# Tuning a nanobody against a Fis family regulator

The target is a Fis family transcriptional regulator from Burkholderia.

Target sequence: MKRRHPLTKAHLLPLPAALVRQQQLRHHVALSMLLDQRAGPTQLAILLNVVEITYLLTSSAEVETVSLARFRQAEMALEACFGQLGEGSVTREFAQREAIEQILAVHDEQLLSVPSHRYLEAQERAKQLADARRSVIPDRS

Starting nanobody, numbered sequentially along the chain: QVQLVETGGGLVQPGGSLRLSCTASGFTISDYRMTWYRQAPGKQRELVAVISHDGGSTNYTDSVRGRFTISRDNTKNMVYLQMNSLKPEDTAVYYCNVRMSGSWGQGTQVTVSS

Here is the predicted structure of the unmutated complex.
């Protein structure tokens, strides 16, 4: 088990710009592959993780930028894609394009502004629930 | 050994009903979000319904909303799919699974035919 990273004053700052650009590229490449019906397990896992982290960071903010319904729609659409993978990559048009595009756009802004410890906490929370095969996205707020 | 076994499929006429059961062994489902998928001949497996670990949250693909009901009994380690108002397009092998699992059971055949 990895030792938890202790909080430092650097963790109160946003993520370094180079890391932000790398993550944004990683997320949008995965989305491009999904929308082009070429996504495999890696791209679906990346996108589901982004949906979940975006939710966790959005739920702690004063202003709701993406509705709960949009998060639930995107999650279920990605879960549907996992059913298709037994035959290679996803071959059907993704059913919730607008929802996932909105979520990634919001996440791009979160990566630029959220203190790095908040991002790391959300990442750890999402990983814990994924390992338990649970969703971080509730039915009701 | 972890297993999911689907039962309750059969032949029904359009408009009929069936209740599918999913029995888990080798692990306890009470911690897990569970799903039903189906696969029609010549098609890819598609998601039908999802249920949260405690049963408090459910969702459905549009084509079955209002006709199908997913439920669970954590004390019996089981998940159910109540299917009403069945249509020929519901004909498929039905599978239950744990969220994002790559391991599939044999499924149960549902055939809706006049």
């Amino acid at each position: 088990m990895k030792r938890r990273h202790p909080l430092t004053k650097a963790h109160l700052l946003p993520l370094p710009a180079a890391l932000v650009r790398q993550q944004q590229l990683r997320h949008h490449v995965a989305l491009s592959m999904l929308l082009d019906q070429r996504a495999g397990p890696t791209q679906l896992a990346i996108l589901l993780n982004v949906v979940e982290i975006t939710y966790l960071l959005t739920s702690s903010a004063e202003v709701e930028t993406v509705s709960l319904a949009r998060f639930r729609q995107a999650e279920m659409a990605l879960e549907a894609c996992f059913g298709q993978l037994g035959e290679g990559s996803v071959t059907r048009e993704f059913a919730q394009r607008e929802a996932i595009e909105q979520i990634l756009a919001v996440h791009d802004e979160q990566l630029l502004s959220v203190p790095s410890h908040r991002y790391l906490e959300a990442q750890e929370r999402a990983k814990q629930l994924a390992d338990a095969r649970r969703s971080v996205i509730p039915d009701r707020s | 050994q972890v297993q999911l076994v689907e039962t309750g499929g059969g032949l029904v006429q359009p408009g009929g009903s069936l209740r599918l059961s999913c029995t888990a062994s080798g692990f306890t489902i009470s911690d897990y979000r569970m799903t039903w998928y189906r696969q029609a001949p010549g098609k890819q497996r598609e998601l039908v319904a999802v249920i949260s670990h405690d049963g408090g949250s459910t969702n459905y693909t549009d084509s079955v909303r209002g006709r199908f009901t997913i439920s669970r009994d954590n004390t019996k380690n089981m998940v159910y799919l109540q299917m009403n108002s069945l249509k020929p397009e519901d004909t498929a092998v039905y599978y239950c699974n744990v969220r994002m699992s790559g391991s599939w059971g044999q499924g149960t055949q549902v055939t809706v035919s006049s």

All structures and binding changes here are a prediction model's assessment of each variant, not measurements.

## The CDR loops and the target's Arg133 region

Q: Step 1 pairs Y32W with S57P. In CDR1, Tyr32 rests against target Ala132 and Arg133, while Ser57 in CDR2 touches target Asp139. What do the mutations do?

A: Predicted binding is weaker, so the starting nanobody remains the parent sequence. The variant has no reliable placement on the target, and neither mutation can be singled out.

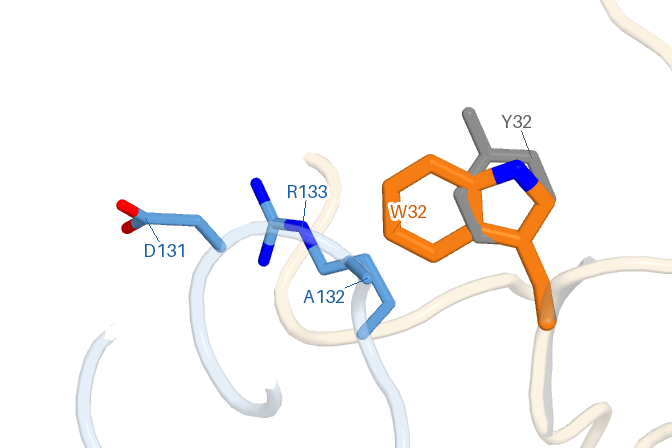
Y32W overlaid on the parent's pose, with the old side chain gray, the new one orange, and target Asp131, Ala132 and Arg133 blue. These views use one predicted model apiece and draw its polar contacts as dashes; the text counts only contacts that most of the models share.

Q: Step 2 makes S30D in CDR1, where Ser30 only grazes target Arg134. What does a negative charge change?

A: The variant ranks about the same, and the parent sequence stays. Asp30 makes no consistent contact, so it probably sits too far out to pair with the arginine.

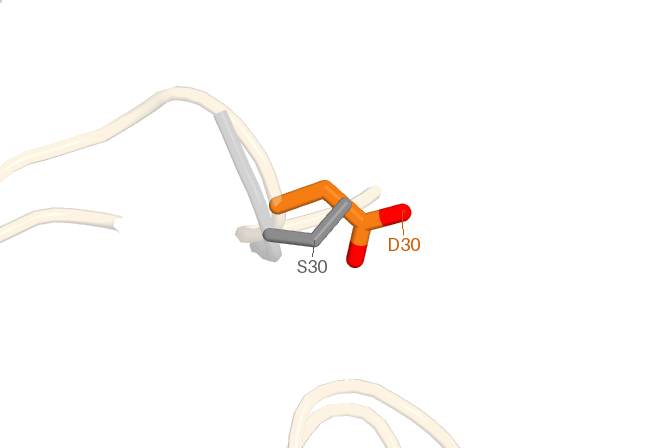
S30D, with no target residue near enough to draw.

Q: In CDR3, Met100 lies against target Leu48 and Phe82, and its backbone hydrogen-bonds to target Arg133. How does M100F fare in step 3?

A: Predicted affinity decreases, and the binding geometry becomes uncertain. Both residues are hydrophobic, but a rigid ring may not fit where a flexible methionine does.

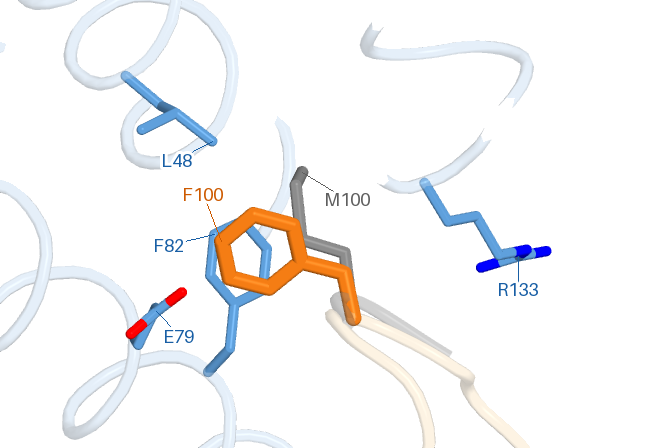
M100F beside target Leu48, Glu79, Phe82 and Arg133.

Q: Step 4, Y32D, replaces the tyrosine touching target Ala132 and Arg133 with an acid. What follows?

A: The variant ranks lower, with no dependable pose. Aspartate could attract an arginine, but it offers less packing surface and may be unwelcome near a target face rich in glutamates.

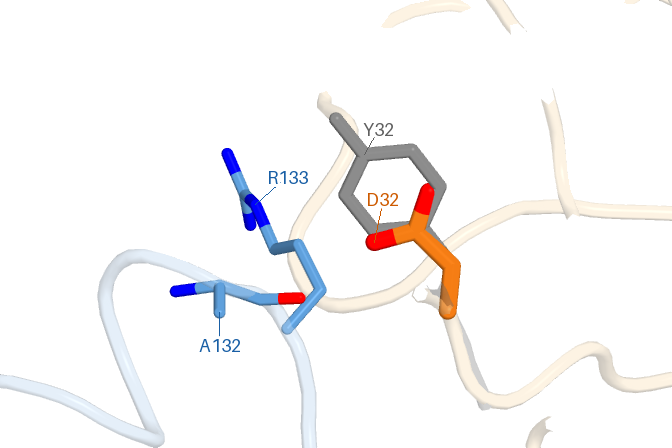
Y32D overlaid on the parent's pose, near target Ala132 and Arg133.

Q: Arg99 in CDR3 forms salt bridges with target Glu52, Glu75 and Glu79. It also lies along the target loop from Arg133 to Ser135, hydrogen-bonding to Arg133 and the Arg134 backbone. What happens with R99K in step 5?

A: Binding is predicted to weaken, and the model cannot settle on a complex. Lysine keeps the charge but lacks the broad guanidinium group that probably lets arginine hold several partners at once.

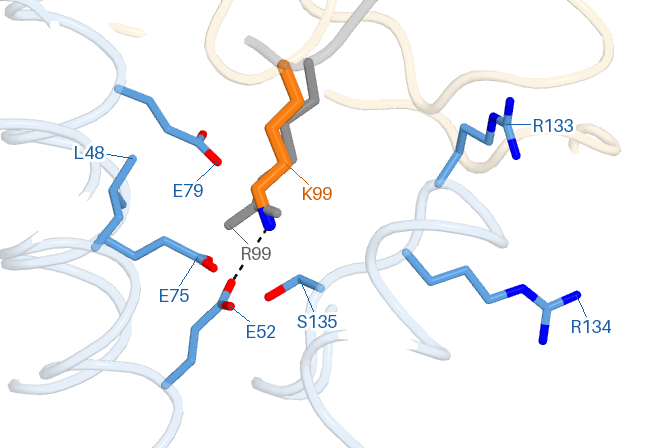
R99K among target Glu52, Glu75, Glu79 and the Arg133 to Ser135 loop.

Q: Ser101 in CDR3 just brushes target Arg133. What does S101L do in step 6?

A: It ranks below the parent sequence. No trustworthy pose emerges, and the serine's faint contact does not explain the loss.

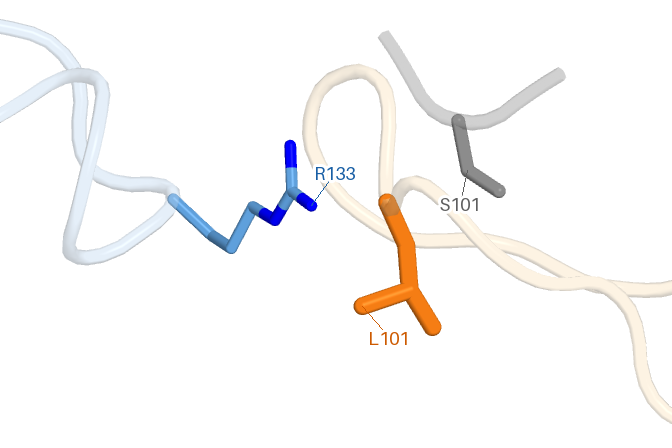
S101L next to target Arg133.

Q: Step 7 is R33H. Arg33 in CDR1 forms salt bridges with target Glu75 and Glu79, touches Ser135 and shares a backbone hydrogen bond with Arg133. How does histidine compare?

A: Predicted affinity falls, and the nanobody's position is unclear. Histidine is shorter and mostly neutral, so it probably cannot replace those salt bridges.

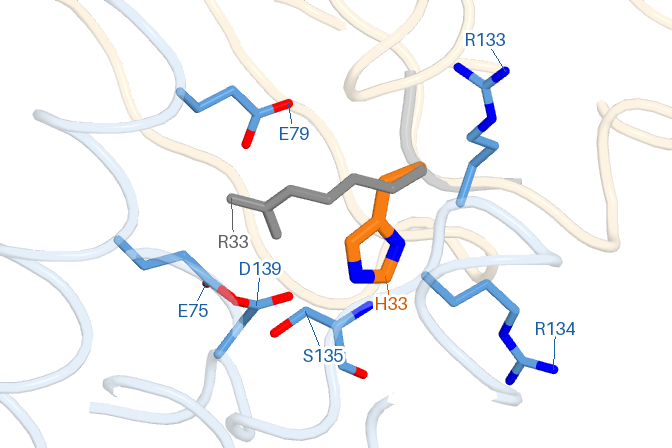
R33H with target Glu75, Glu79, Arg133 and Ser135.

Q: Step 8 combines S30T and T58L. Ser30 skims target Arg134, and the backbone of Thr58 in CDR2 hydrogen-bonds to target Arg72. What is the result?

A: The pair gives weaker predicted binding and no reliable structure. A backbone bond can survive a side-chain swap, so the contacts offer no clear cause.

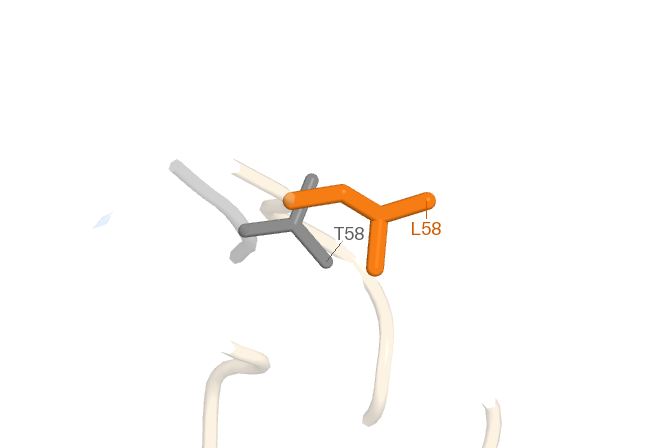
T58L, with no target residue close enough to show.

Q: Step 9, S101R, puts a long, positive side chain where serine lightly touches target Arg133. How does it rank?

A: It ranks lower, with an uncertain pose. Repulsion from that arginine is possible, but neutral leucine also lowers the ranking, so bulk or altered loop shape fits both results better.

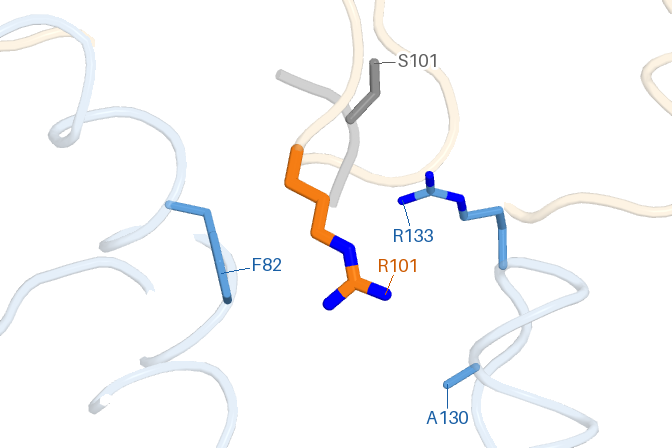
S101R overlaid on the parent's pose, near target Phe82, Ala130 and Arg133.

Q: Step 10 makes R99G and M100Y, changing the arginine that bridges the target's glutamates and the methionine against target Leu48 and Phe82. What happens?

A: Predicted affinity decreases, and no convincing complex forms. Glycine cannot make the salt bridges, and tyrosine may fit as poorly as phenylalanine seems to, though this step cannot separate the effects.

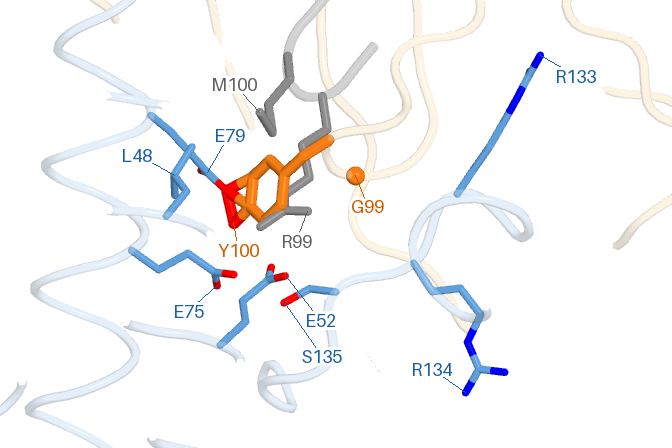
R99G and M100Y with target Leu48, Glu52, Glu75, Glu79 and Arg133.

## Around the target's Asp139 and glutamate cluster

Q: Still working from the starting nanobody, step 11 makes S57G. What comes of removing the side chain where Ser57 meets target Asp139?

A: Predicted binding is stronger, and S57G joins the parent sequence. Gly57 makes only glancing contact with target Asp139 and Arg140. The gain may come from extra room or backbone freedom in CDR2.

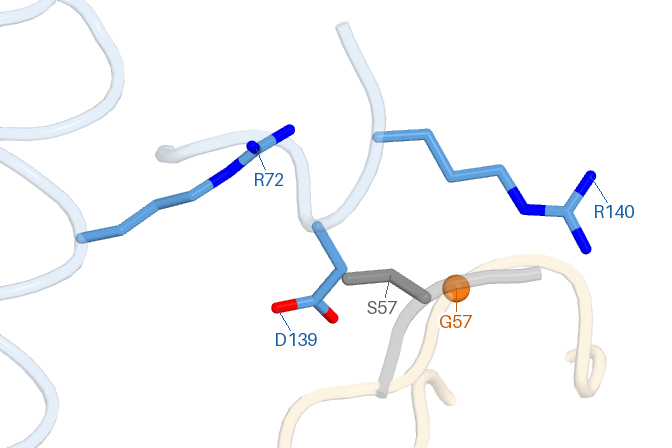
S57G near target Arg72, Asp139 and Arg140.

Q: Step 12 tries R99K on this new parent sequence, where Arg99 still links target Glu52, Glu75 and Glu79 to the Arg133 loop. How does lysine do here?

A: The variant ranks far lower and cannot be placed with confidence. The site still appears to depend on arginine's reach and hydrogen bonding.

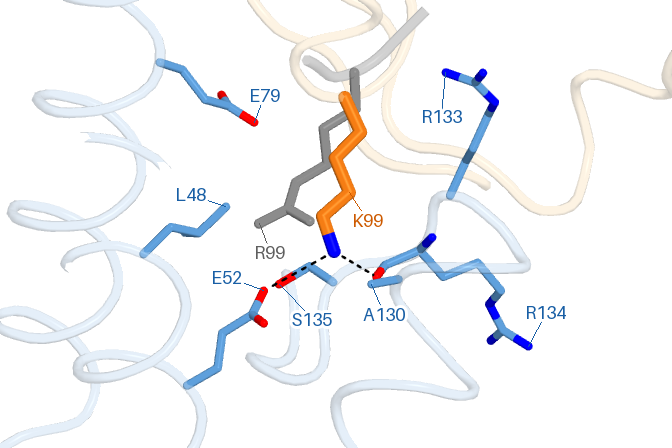
R99K with target Leu48, Glu52, Glu79 and the Arg133 to Ser135 loop.

Q: In CDR2, His53 leans on target Arg134, and Gly57 grazes target Asp139 and Arg140. What do H53D and G57K do together in step 13?

A: Predicted affinity drops sharply, leaving no reliable pose. On paper, each new charge has an opposite partner nearby. Losing the histidine's packing or the glycine's small size may outweigh that attraction.

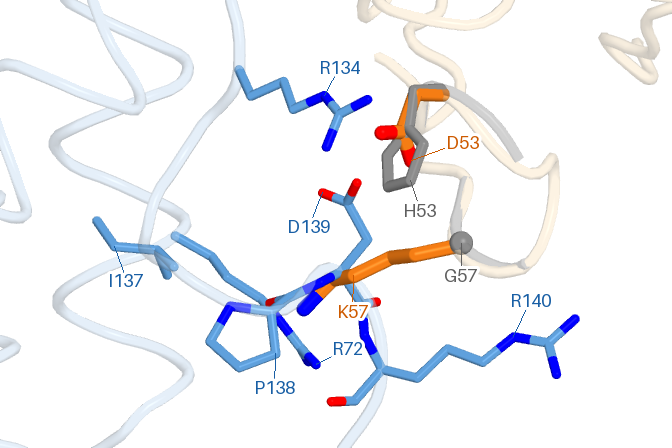
H53D and G57K overlaid on the parent's pose, near target Arg72, Arg134, Asp139 and Arg140.

Q: Step 14 changes only the histidine against target Arg134, with H53E. What is the effect?

A: Predicted binding is much weaker, and the geometry is again unresolved. The histidine ring seems to supply a fit that a negative charge cannot replace.

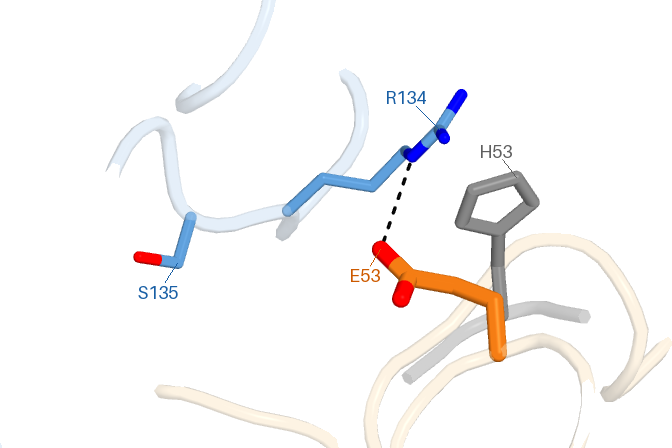
H53E beside target Arg134 and Ser135.

Q: Ser52 in CDR2 scarcely reaches target Asp139. How does S52L fare in step 15?

A: It ranks far below the parent sequence, with no dependable complex. Leucine may crowd the loop or its neighbours, since little contact with the target need not mean spare room.

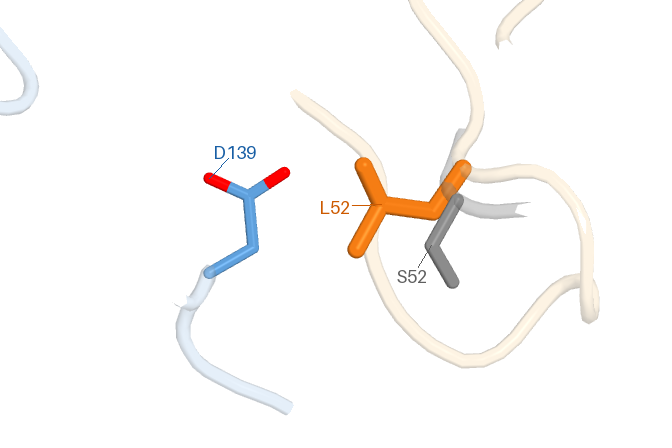
S52L near target Asp139.

Q: Step 16 combines Y32K and S52G. Tyr32 sits against target Ala132 and Arg133, while Ser52 brushes target Asp139. What does the pair do?

A: Predicted affinity increases greatly, and both mutations enter the parent sequence. Lys32 rests on target Arg133, and Gly52 stays in faint contact with target Asp139. Nanobody Arg33 gains packing against target Glu79 and loses it against Ser135, while nanobody Arg99 now touches target Leu48. Nanobody Asp31 loses its salt bridge and backbone hydrogen bond to target Arg134.

The nanobody may be settling closer to the target's helices. Lysine could suit the acidic face and glycine could ease crowding, but neither is tested alone.

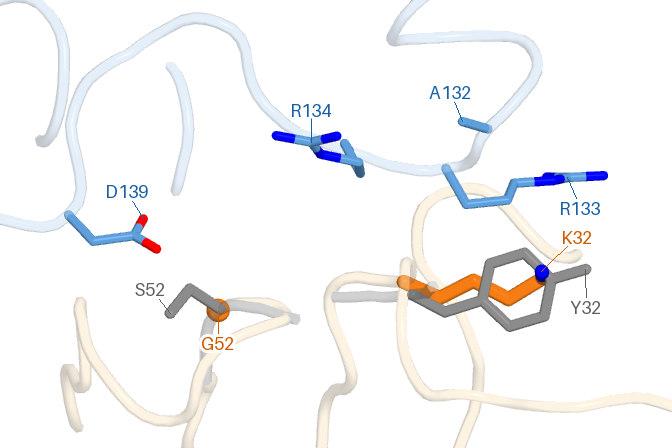
Y32K and S52G with target Ala132, Arg133, Arg134 and Asp139.

## CDR3 and the target's helices

Q: Nanobody Arg99 now touches target Leu48 as well as the glutamate cluster and the Arg133 loop. What does R99K do in step 17?

A: Predicted binding is far weaker, so arginine stays. Lys99 keeps the salt bridge to target Glu52 and still lies along the loop, but loses the bridges to Glu75 and Glu79 and the loop hydrogen bonds.

Nanobody Arg33 gives up its packing on target Glu79 and its backbone bond to Arg133, and bonds to the backbone of target Ile137. Nanobody His53 leaves target Arg134 to hydrogen-bond with Asp139. These shifts suggest that Arg99 helps hold the surrounding interface in register.

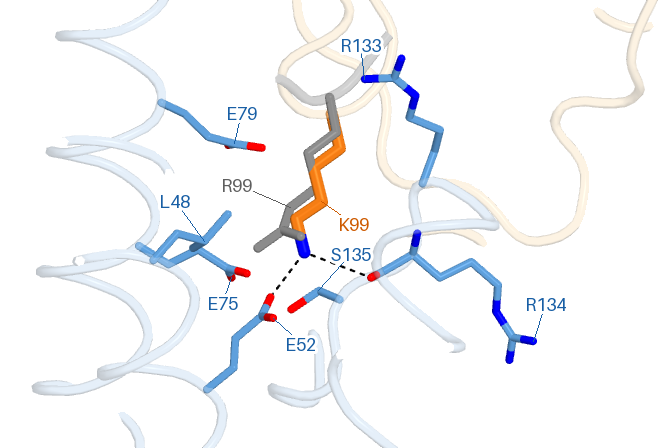
R99K among target Leu48, Glu52, Glu75, Glu79 and the Arg133 to Ser135 loop.

Q: Gly102 in CDR3 has no consistent contact with the target. What happens with G102L in step 18?

A: The variant ranks higher and becomes the parent sequence. Leu102 nestles against target Pro41 and Leu85. Nanobody Gln44 trades a hydrogen bond to target Thr91 for packing on Arg92, and nanobody Met100 loses its backbone bond to target Arg133. Covering more hydrophobic surface probably outweighs those losses.

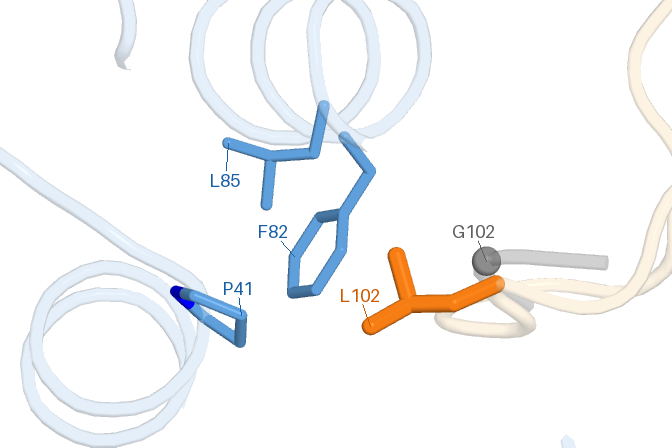
G102L beside target Pro41, Phe82 and Leu85.

## The interface as a whole

The best design carries Y32K, S52G, S57G and G102L. It ranks far above the starting nanobody, and its interface is predicted with confidence.

Final sequence: QVQLVETGGGLVQPGGSLRLSCTASGFTISDKRMTWYRQAPGKQRELVAVIGHDGGGTNYTDSVRGRFTISRDNTKNMVYLQMNSLKPEDTAVYYCNVRMSLSWGQGTQVTVSS

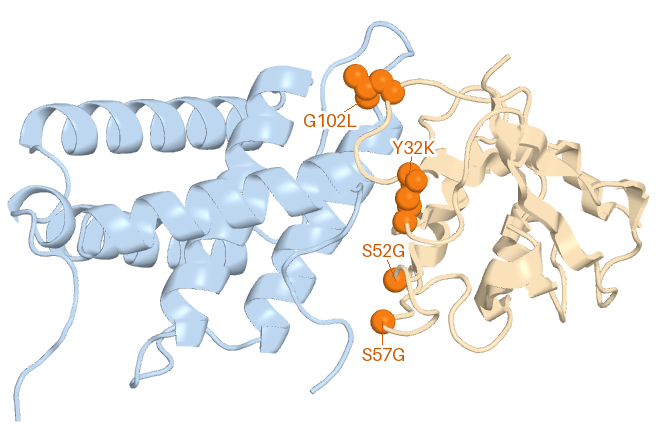
The final complex, with the target pale blue, the nanobody pale orange and the mutated side chains as orange spheres.

The predictions favor a binder with arginines at positions 33 and 99. Both pair with target Glu75 and Glu79 and hold the Arg133 loop, and Arg99 also reaches target Glu52.

Beside this charged centre, they favor nonaromatic hydrophobic side chains: Met100 against target Ala45, Leu48 and Phe82, and Leu102 against target Pro41 and Leu85. Framework residues Tyr37, Leu47 and Trp104 cover the target helix from Met76 to Gly83, though no step tests them.

In CDR2, the preferred pattern is His53 against target Arg134, with glycines at 52 and 57. The support for Gly52 comes only together with Lys32 in CDR1.

The predictions argue against lysine at binder position 99, histidine at 33, aromatic rings at 100, large side chains at 52 or 101, and acids at 32 or 53. A nearby target arginine is not enough reason to add a negative charge, as no variant that does so improves predicted binding.